Q: What is the target, and where does the binder sit on it?

A: The target is a single-stranded DNA-binding protein from Bacillota. The binder, a nanobody, is modelled against a glutamate-rich helix and the strands beside it. All structures and binding changes here are computational predictions, not observations.

Q: The target sequence is: MENNHVELKGTLTRNIEVSKSQKGNSFTKFTLKCLRDDQGTRFDYVGCIAFSEIAEELEKVGTSNTKFKIIGNLQTSSYKKDDQKIYSMNVVVESFELSNE

The starting nanobody is: EVQLVESGGGLVKPGGSLRLSCAASGRAFSNLFMAWFRQAPGKEREFVSAISLIDRTYYADSVKGRFTISRDNAKNSLYLQMNSLRAEDTAVYYCAAKRRFNSNVDPSLFDYWGQGTLVTVSS

Here is the predicted structure of the unmutated complex.
Amino acid sequence: MENNHVELKGTLTRNIEVSKSQKGNSFTKFTLKCLRDDQGTRFDYVGCIAFSEIAEELEKVGTSNTKFKIIGNLQTSSYKKDDQKIYSMNVVVESFELSNE
Amino acid sequence: EVQLVESGGGLVKPGGSLRLSCAASGRAFSNLFMAWFRQAPGKEREFVSAISLIDRTYYADSVKGRFTISRDNAKNSLYLQMNSLRAEDTAVYYCAAKRRFNSNVDPSLFDYWGQGTLVTVSS
């Protein structure tokens, strides 16, 4: 999307695991470890989510330490816990490719 | 680097069948989103069929029920079984592959292309 576009390169921290929703739709939530500085000493751990065919295809290639280029958009969600609204933000994956160093 | 080579094109009568093959060399074949495109004289290249890393298949409406895409990862080969051929199926058929995974089949998104194989459907 032109107004909401994210590109990230990073490594998986764990194997991709696909789950099923109550309606039977595939999805996966995973963390991409992204380098923050040139010295390799600081990292951002970016939450990502993929749905349907993207999630299933990620599971085939996505093992711990796999490197990806992820293209997607930022989306927020919220839920209530103890009368407080909790916000989270994830990159929703639109496409991916394996990334070589 | 991936190289793609199509074969199996030829002349066939309407209602006939042909099987196209695409041999791939280079990178790991099983990690590519692969597709068949075709181009008739004077027309733009159009999508025919695609197959994903988990063998999910996609077909253009004009070929559904008549064409079947498949691949054999052990032989690094992509196939297109074409049945019930019609004159309008006459075209040069191209094998293509892309590294970026999504279900978008716009030709501009494909990184690797074969040279094409001609299929002529005529009486």

How do they meet?

A: The binder's CDR2 loop faces target helix residues E53, E56, E57 and K60. Its CDR3 loop reaches the strands, where binder F101 pairs its backbone with that of target F96.

Q: The first mutant of the binder is L53Q/S103R. L53 rests on target E57 and makes backbone hydrogen bonds to E57 and K60, while S103 hydrogen-bonds to target E53. What happens?

A: It ranks far below the starting design, with no reliable placement on the target. Position 53 may prefer a nonpolar side chain, or arginine may crowd position 103.

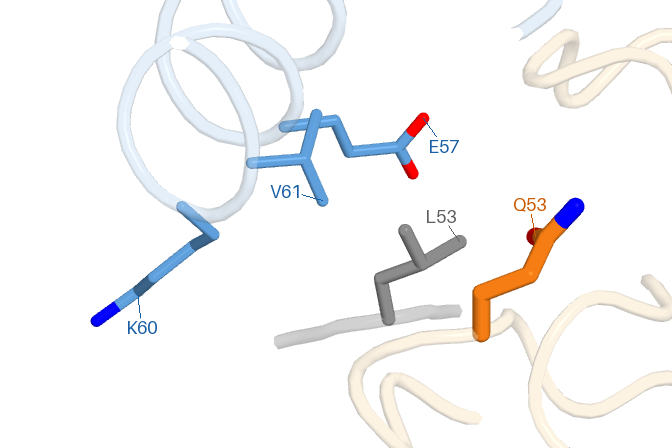
L53Q near target E57, K60 and V61, with the old side chain gray, the new one orange and target residues blue. Here and below, any dashes link polar atoms that lie close in one sampled model; the description keeps to bonds found in a majority of the models.

Q: What about S52R/L53V, also made from the start? S52 hydrogen-bonds to target E57, which L53 also touches.

A: It ranks far higher and becomes the best design so far. R52 lies against target E53 and E57, forming a salt bridge with E57. V53 keeps the backbone bond to target E57 and packs against E57 and K60. Binder I54 loses its backbone bond to target E57 but gains contact with E53, and binder R100 gains a hydrogen bond to target S95 and contact with F96. A long, positive side chain plausibly suits this acidic helix, though valine may contribute too.

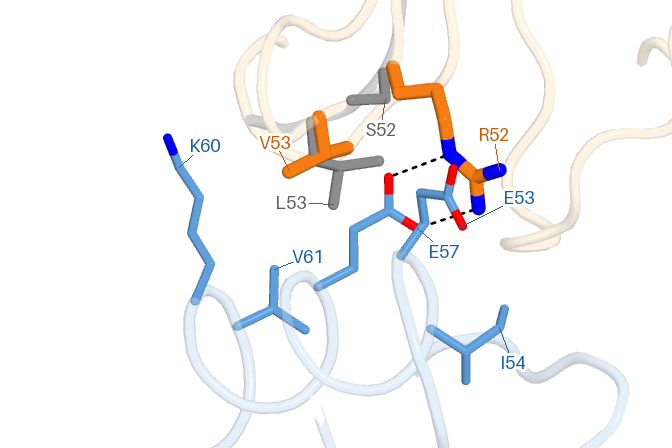
S52R/L53V near target E53, E57 and K60.

Q: With both carried forward, how does I54N/Y58K do? Binder I54 lies against target E53, E56 and E57, and Y58 just grazes E53.

A: It scores far below the best design so far, and its position is uncertain. Asparagine may be a poor substitute for isoleucine against the glutamates' hydrocarbon stems, but Y58K could also be responsible.

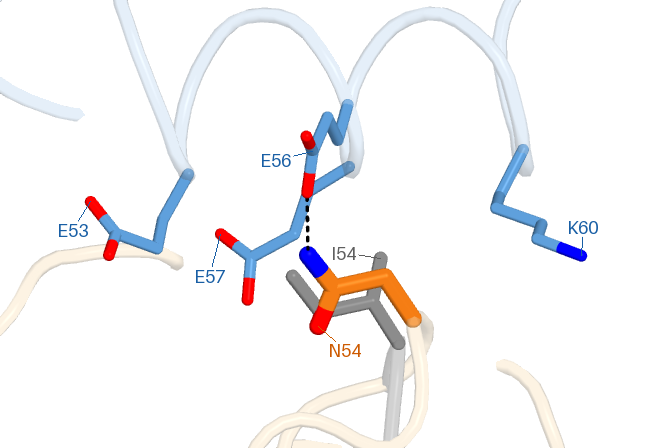
I54N near target E53, E56 and E57.

Q: And R52I/R100Y? R52 bridges to target E57. R100 touches target I71 and F96, hydrogen-bonds to S95 and bridges to E97, although it sits near the similarly charged K69.

A: The predicted effect is strongly negative, and no convincing complex emerges. Removing positive partners for both helix and strand probably outweighs any relief of repulsion.

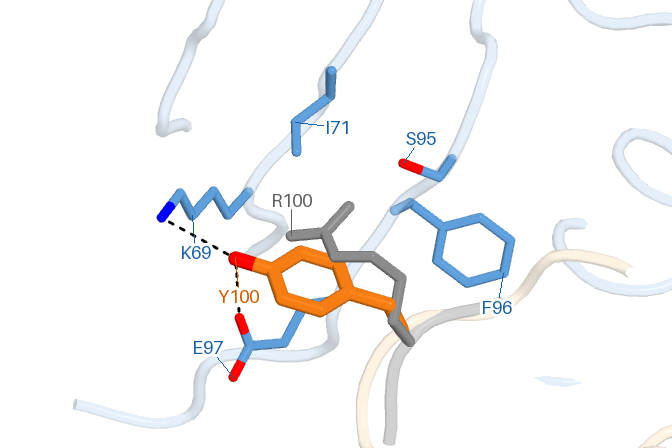
R100Y near target K69, I71, S95 and E97.

Q: R52S/I54V restores the original serine and shortens binder I54. Both outgoing residues lie against the target's helix glutamates. How does it fare?

A: It ranks far lower. S52 and Y58 hydrogen-bond to target E53, V54 touches only target E56 and E57, and V53 loses its backbone bond to E57. The new hydrogen bonds seem not to make up for the lost salt bridge and packing.

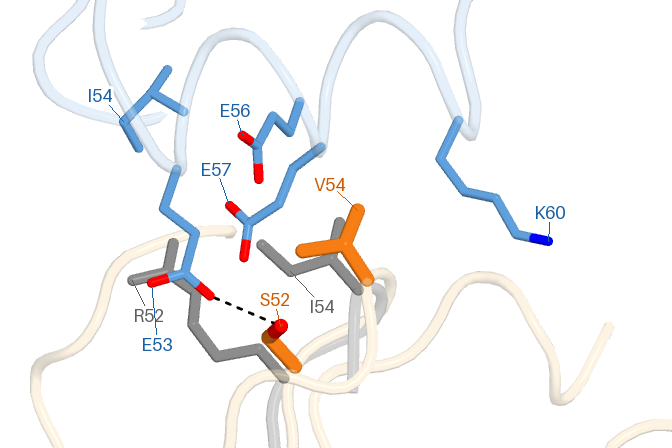
R52S/I54V near target E53, E56 and E57.

Q: What does I54L/R100K do? Binder I54 rests on the target helix, and R100 spans target I71 and S95 through E97.

A: It scores far below the best design so far, without a dependable binding position. Both mutations preserve chemical class, so shape may matter: isoleucine's branching near the backbone, arginine's flat, hydrogen-bonding tip, or both.

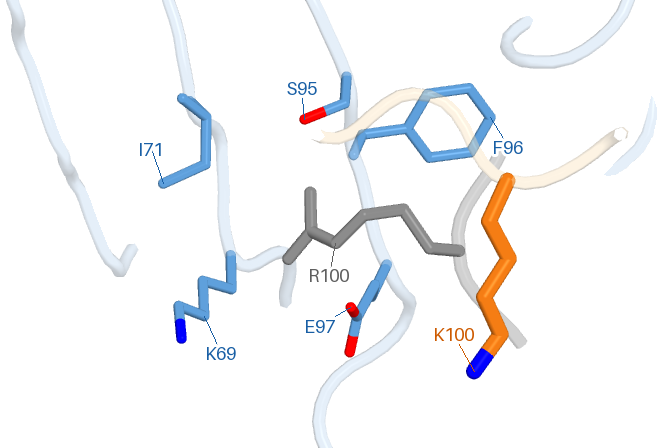
R100K near target I71, S95, F96 and E97.

Q: How about N31W/V53R? N31, in CDR1, touches target L98, and V53 sits against target E57 and K60.

A: This mutant ranks far lower and cannot be placed with confidence. Both side chains grow considerably, so crowding is plausible, and R53 might also repel target K60.

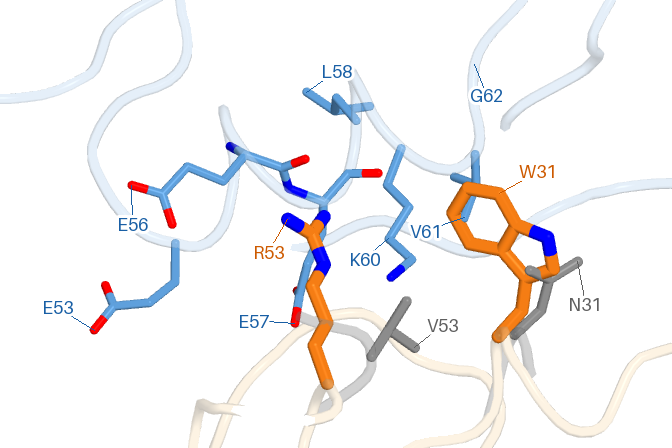
N31W/V53R laid onto the earlier design's pose, near target E57, K60 and V61.

Q: N31D/R100S changes the residues touching target L98 and the stretch from S95 to E97. What follows?

A: A large negative effect is predicted, with no clear arrangement of the partners. Serine lacks arginine's reach and charge, and aspartate may be unwelcome on an already acidic surface.

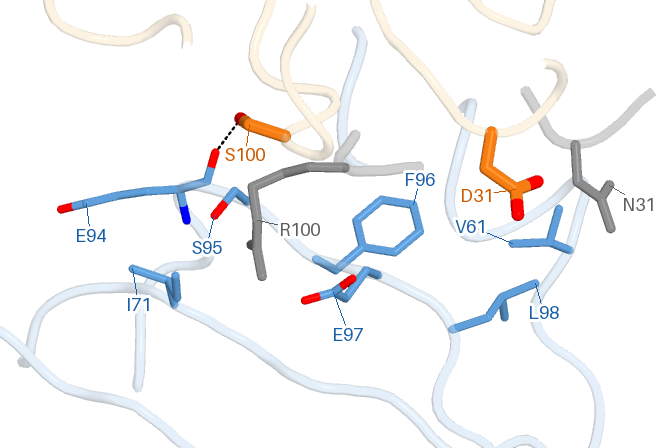
N31D/R100S near target S95, E97 and L98.

Q: And I54K/R100Y, where binder I54 covers the target's helix glutamates and R100 pairs with target E97?

A: It ranks far lower, and its contacts are unresolved. Lysine might seem suited to glutamates, but any benefit fails to rescue a mutant lacking R100. Its own effect remains unknown.

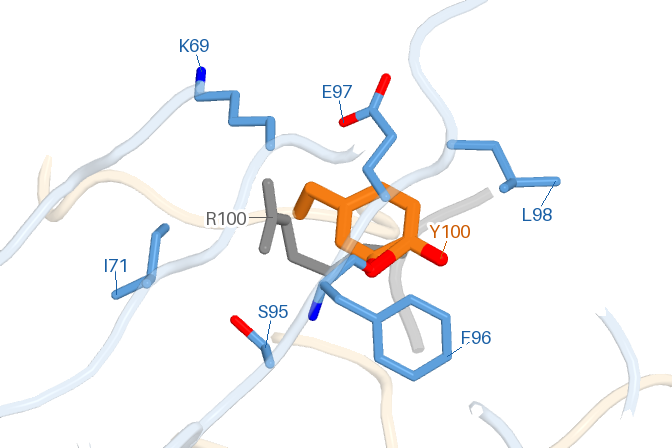
R100Y near target I71, S95, E97 and L98.

Q: What of R56T/L109K? R56 forms salt bridges with target E53 and E56, while L109, in CDR3, has no lasting target contact.

A: It scores above the best design so far and takes its place. T56 only brushes target E53, and K109 makes no consistent contact. The contacts do not explain the gain, but the salt bridges from position 56 appear dispensable here.

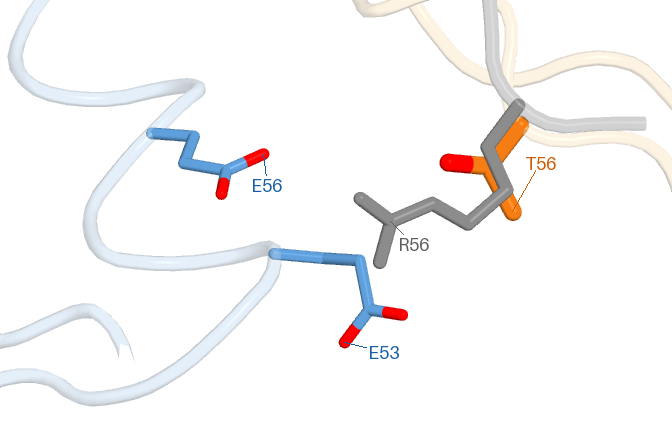
R56T near target E53 and E56.

Q: Building on S52R/L53V/R56T/L109K, what does N31D/I54V give? N31 still touches target L98, and binder I54 touches target E53, E56 and E57.

A: The predicted effect is strongly negative, with no trustworthy pose. Both mutants containing I54V fare poorly, suggesting that the extra carbon helps packing, although each carries another mutation.

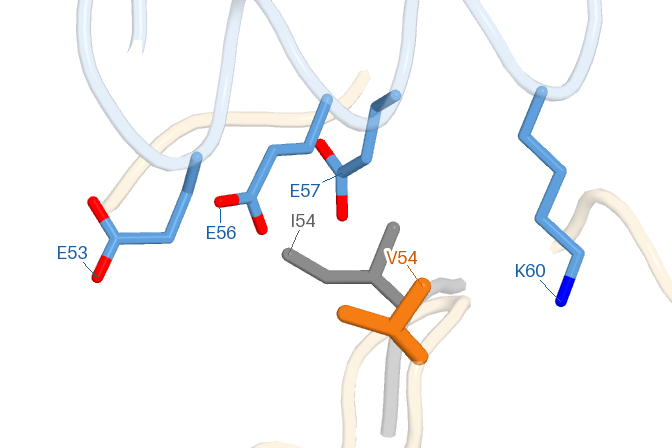
I54V laid onto the earlier design's pose, near target E53, E56 and E57.

Q: V105T/S108G alters CDR3 residues with no persistent target contact. Where does it rank?

A: About level with the best design so far, so it is not kept. Neither new residue engages the target steadily, which probably explains the tolerance.

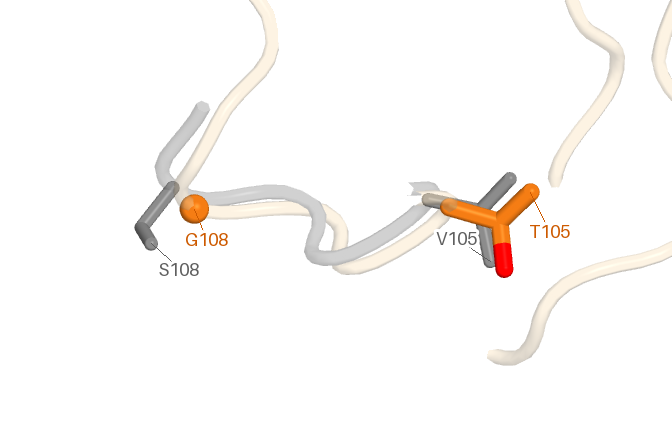
V105T/S108G, with no target residue close enough to be drawn.

Q: And A28T/V105T? A28, in CDR1, grazes target E101, while V105 has no regular partner on the target.

A: It scores about the same and is also left behind. Neither threonine holds a target contact, and R100 no longer rests on target F96. That contact and the touch on E101 seem to matter little.

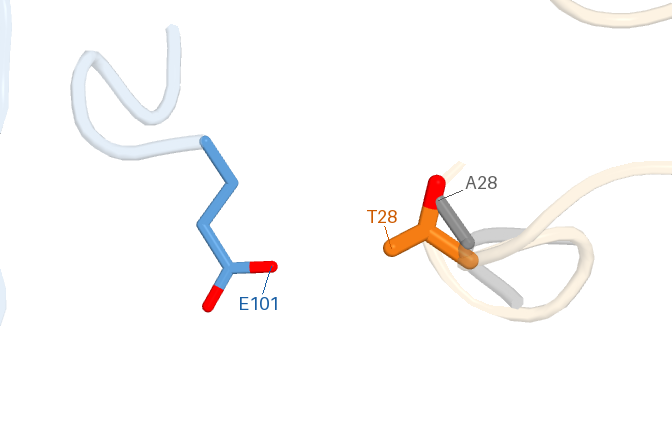
A28T near target E101.

Q: What happens with N31F/R99Y? N31 lies against target L98, and R99 forms a salt bridge with target E97.

A: It ranks far lower, with no well-defined complex. Phenylalanine could in principle suit a leucine neighbour, but its bulk or the loss of the R99 charge may dominate.

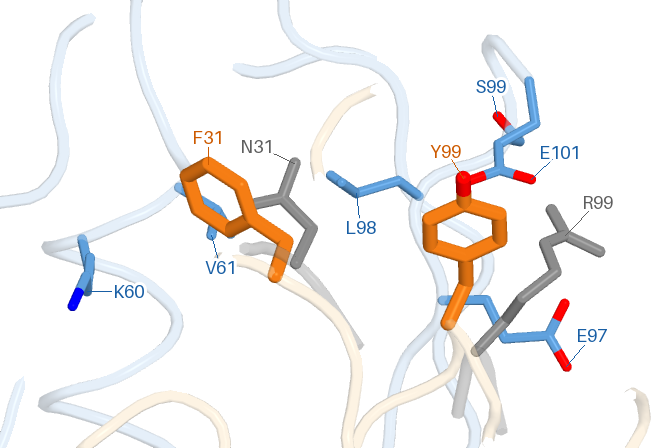
N31F/R99Y laid onto the earlier design's pose, near target E97, L98 and E101.

Q: How does R52D/V53Y compare? R52 pairs with target E57, and V53 both touches and backbone-bonds to target E57 and K60.

A: It scores far below the best design so far and finds no assured position. Aspartate would likely repel target E53 and E57, and tyrosine may not fit valine's space.

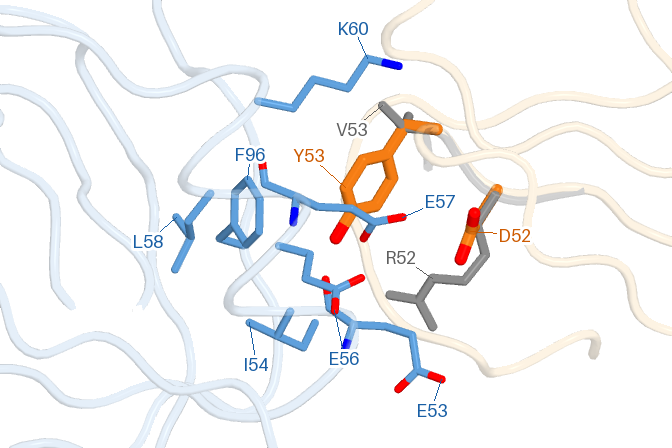
R52D/V53Y laid onto the earlier design's pose, near target E53, E57 and K60.

Q: And R52H/T56S? R52 lies along target E53 and E57, while T56 scarcely reaches E53.

A: The predicted effect is large and negative. The binder shifts: H52 hydrogen-bonds to target E57, S56 has no stable contact, and V53 loses its backbone bonds and its packing on target E57. Binder R27 gains a salt bridge to target E101, while R99 and F101 settle against target E97 and L98, respectively. These gains apparently cannot replace the helix contacts, which the shorter, mostly neutral histidine may be unable to support.

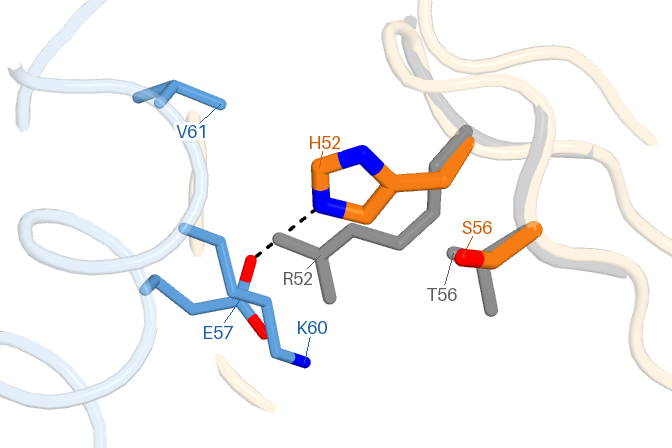
R52H/T56S near target E57, K60 and V61, with the old binder laid onto the new pose.

Q: What about R99L/N102K? R99 bridges to target E97, and N102 rests on target S95.

A: It ranks far lower, and its placement is unclear. As with R99Y, losing the salt bridge is a plausible cause, though the accompanying mutation could also contribute.

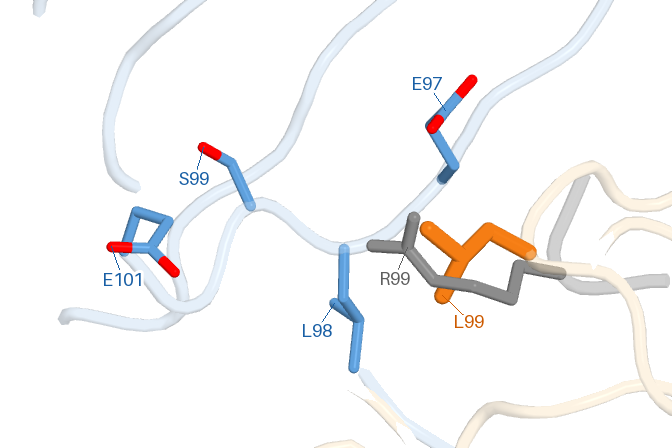
R99L near target E97, L98 and E101.

Q: Which design is best overall?

A: The one carrying S52R/L53V/R56T/L109K. It ranks far above the start, and its interface is predicted with moderate confidence.

Its sequence is: EVQLVESGGGLVKPGGSLRLSCAASGRAFSNLFMAWFRQAPGKEREFVSAIRVIDTTYYADSVKGRFTISRDNAKNSLYLQMNSLRAEDTAVYYCAAKRRFNSNVDPSKFDYWGQGTLVTVSS

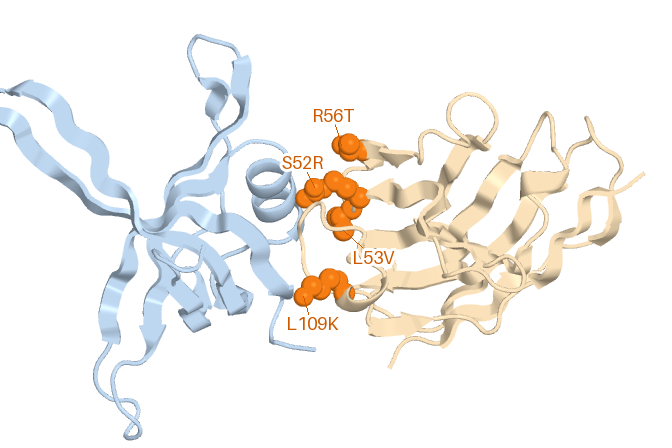
The whole final complex, with the target pale blue, the binder pale orange and the side chains that differ from the start as orange spheres.

Q: What does this target want from a binder?

A: The predictions favor well-placed arginines backed by close packing, although paired mutations leave each position's role an inference. Against the target helix, they favor binder R52 reaching target E57, with compact, branched, nonpolar V53 and I54 beside it. Along the strands, they favor binder R99 and R100 pairing with target E97. Binder F101, never varied, packs against the helix and bonds to the backbone of target F96, while the modest, neutral side chains of binder N31 and N102 touch target L98 and S95.

Not every salt bridge is needed, since the best design has threonine at binder position 56, and positions 28, 105 and 108 tolerate the small changes tried. The predictions argue against replacing binder R52, R99, R100 or I54, even with similar residues where those are tried, and against acidic residues at 31 or 52, aromatics at 31, and large or polar side chains at 53.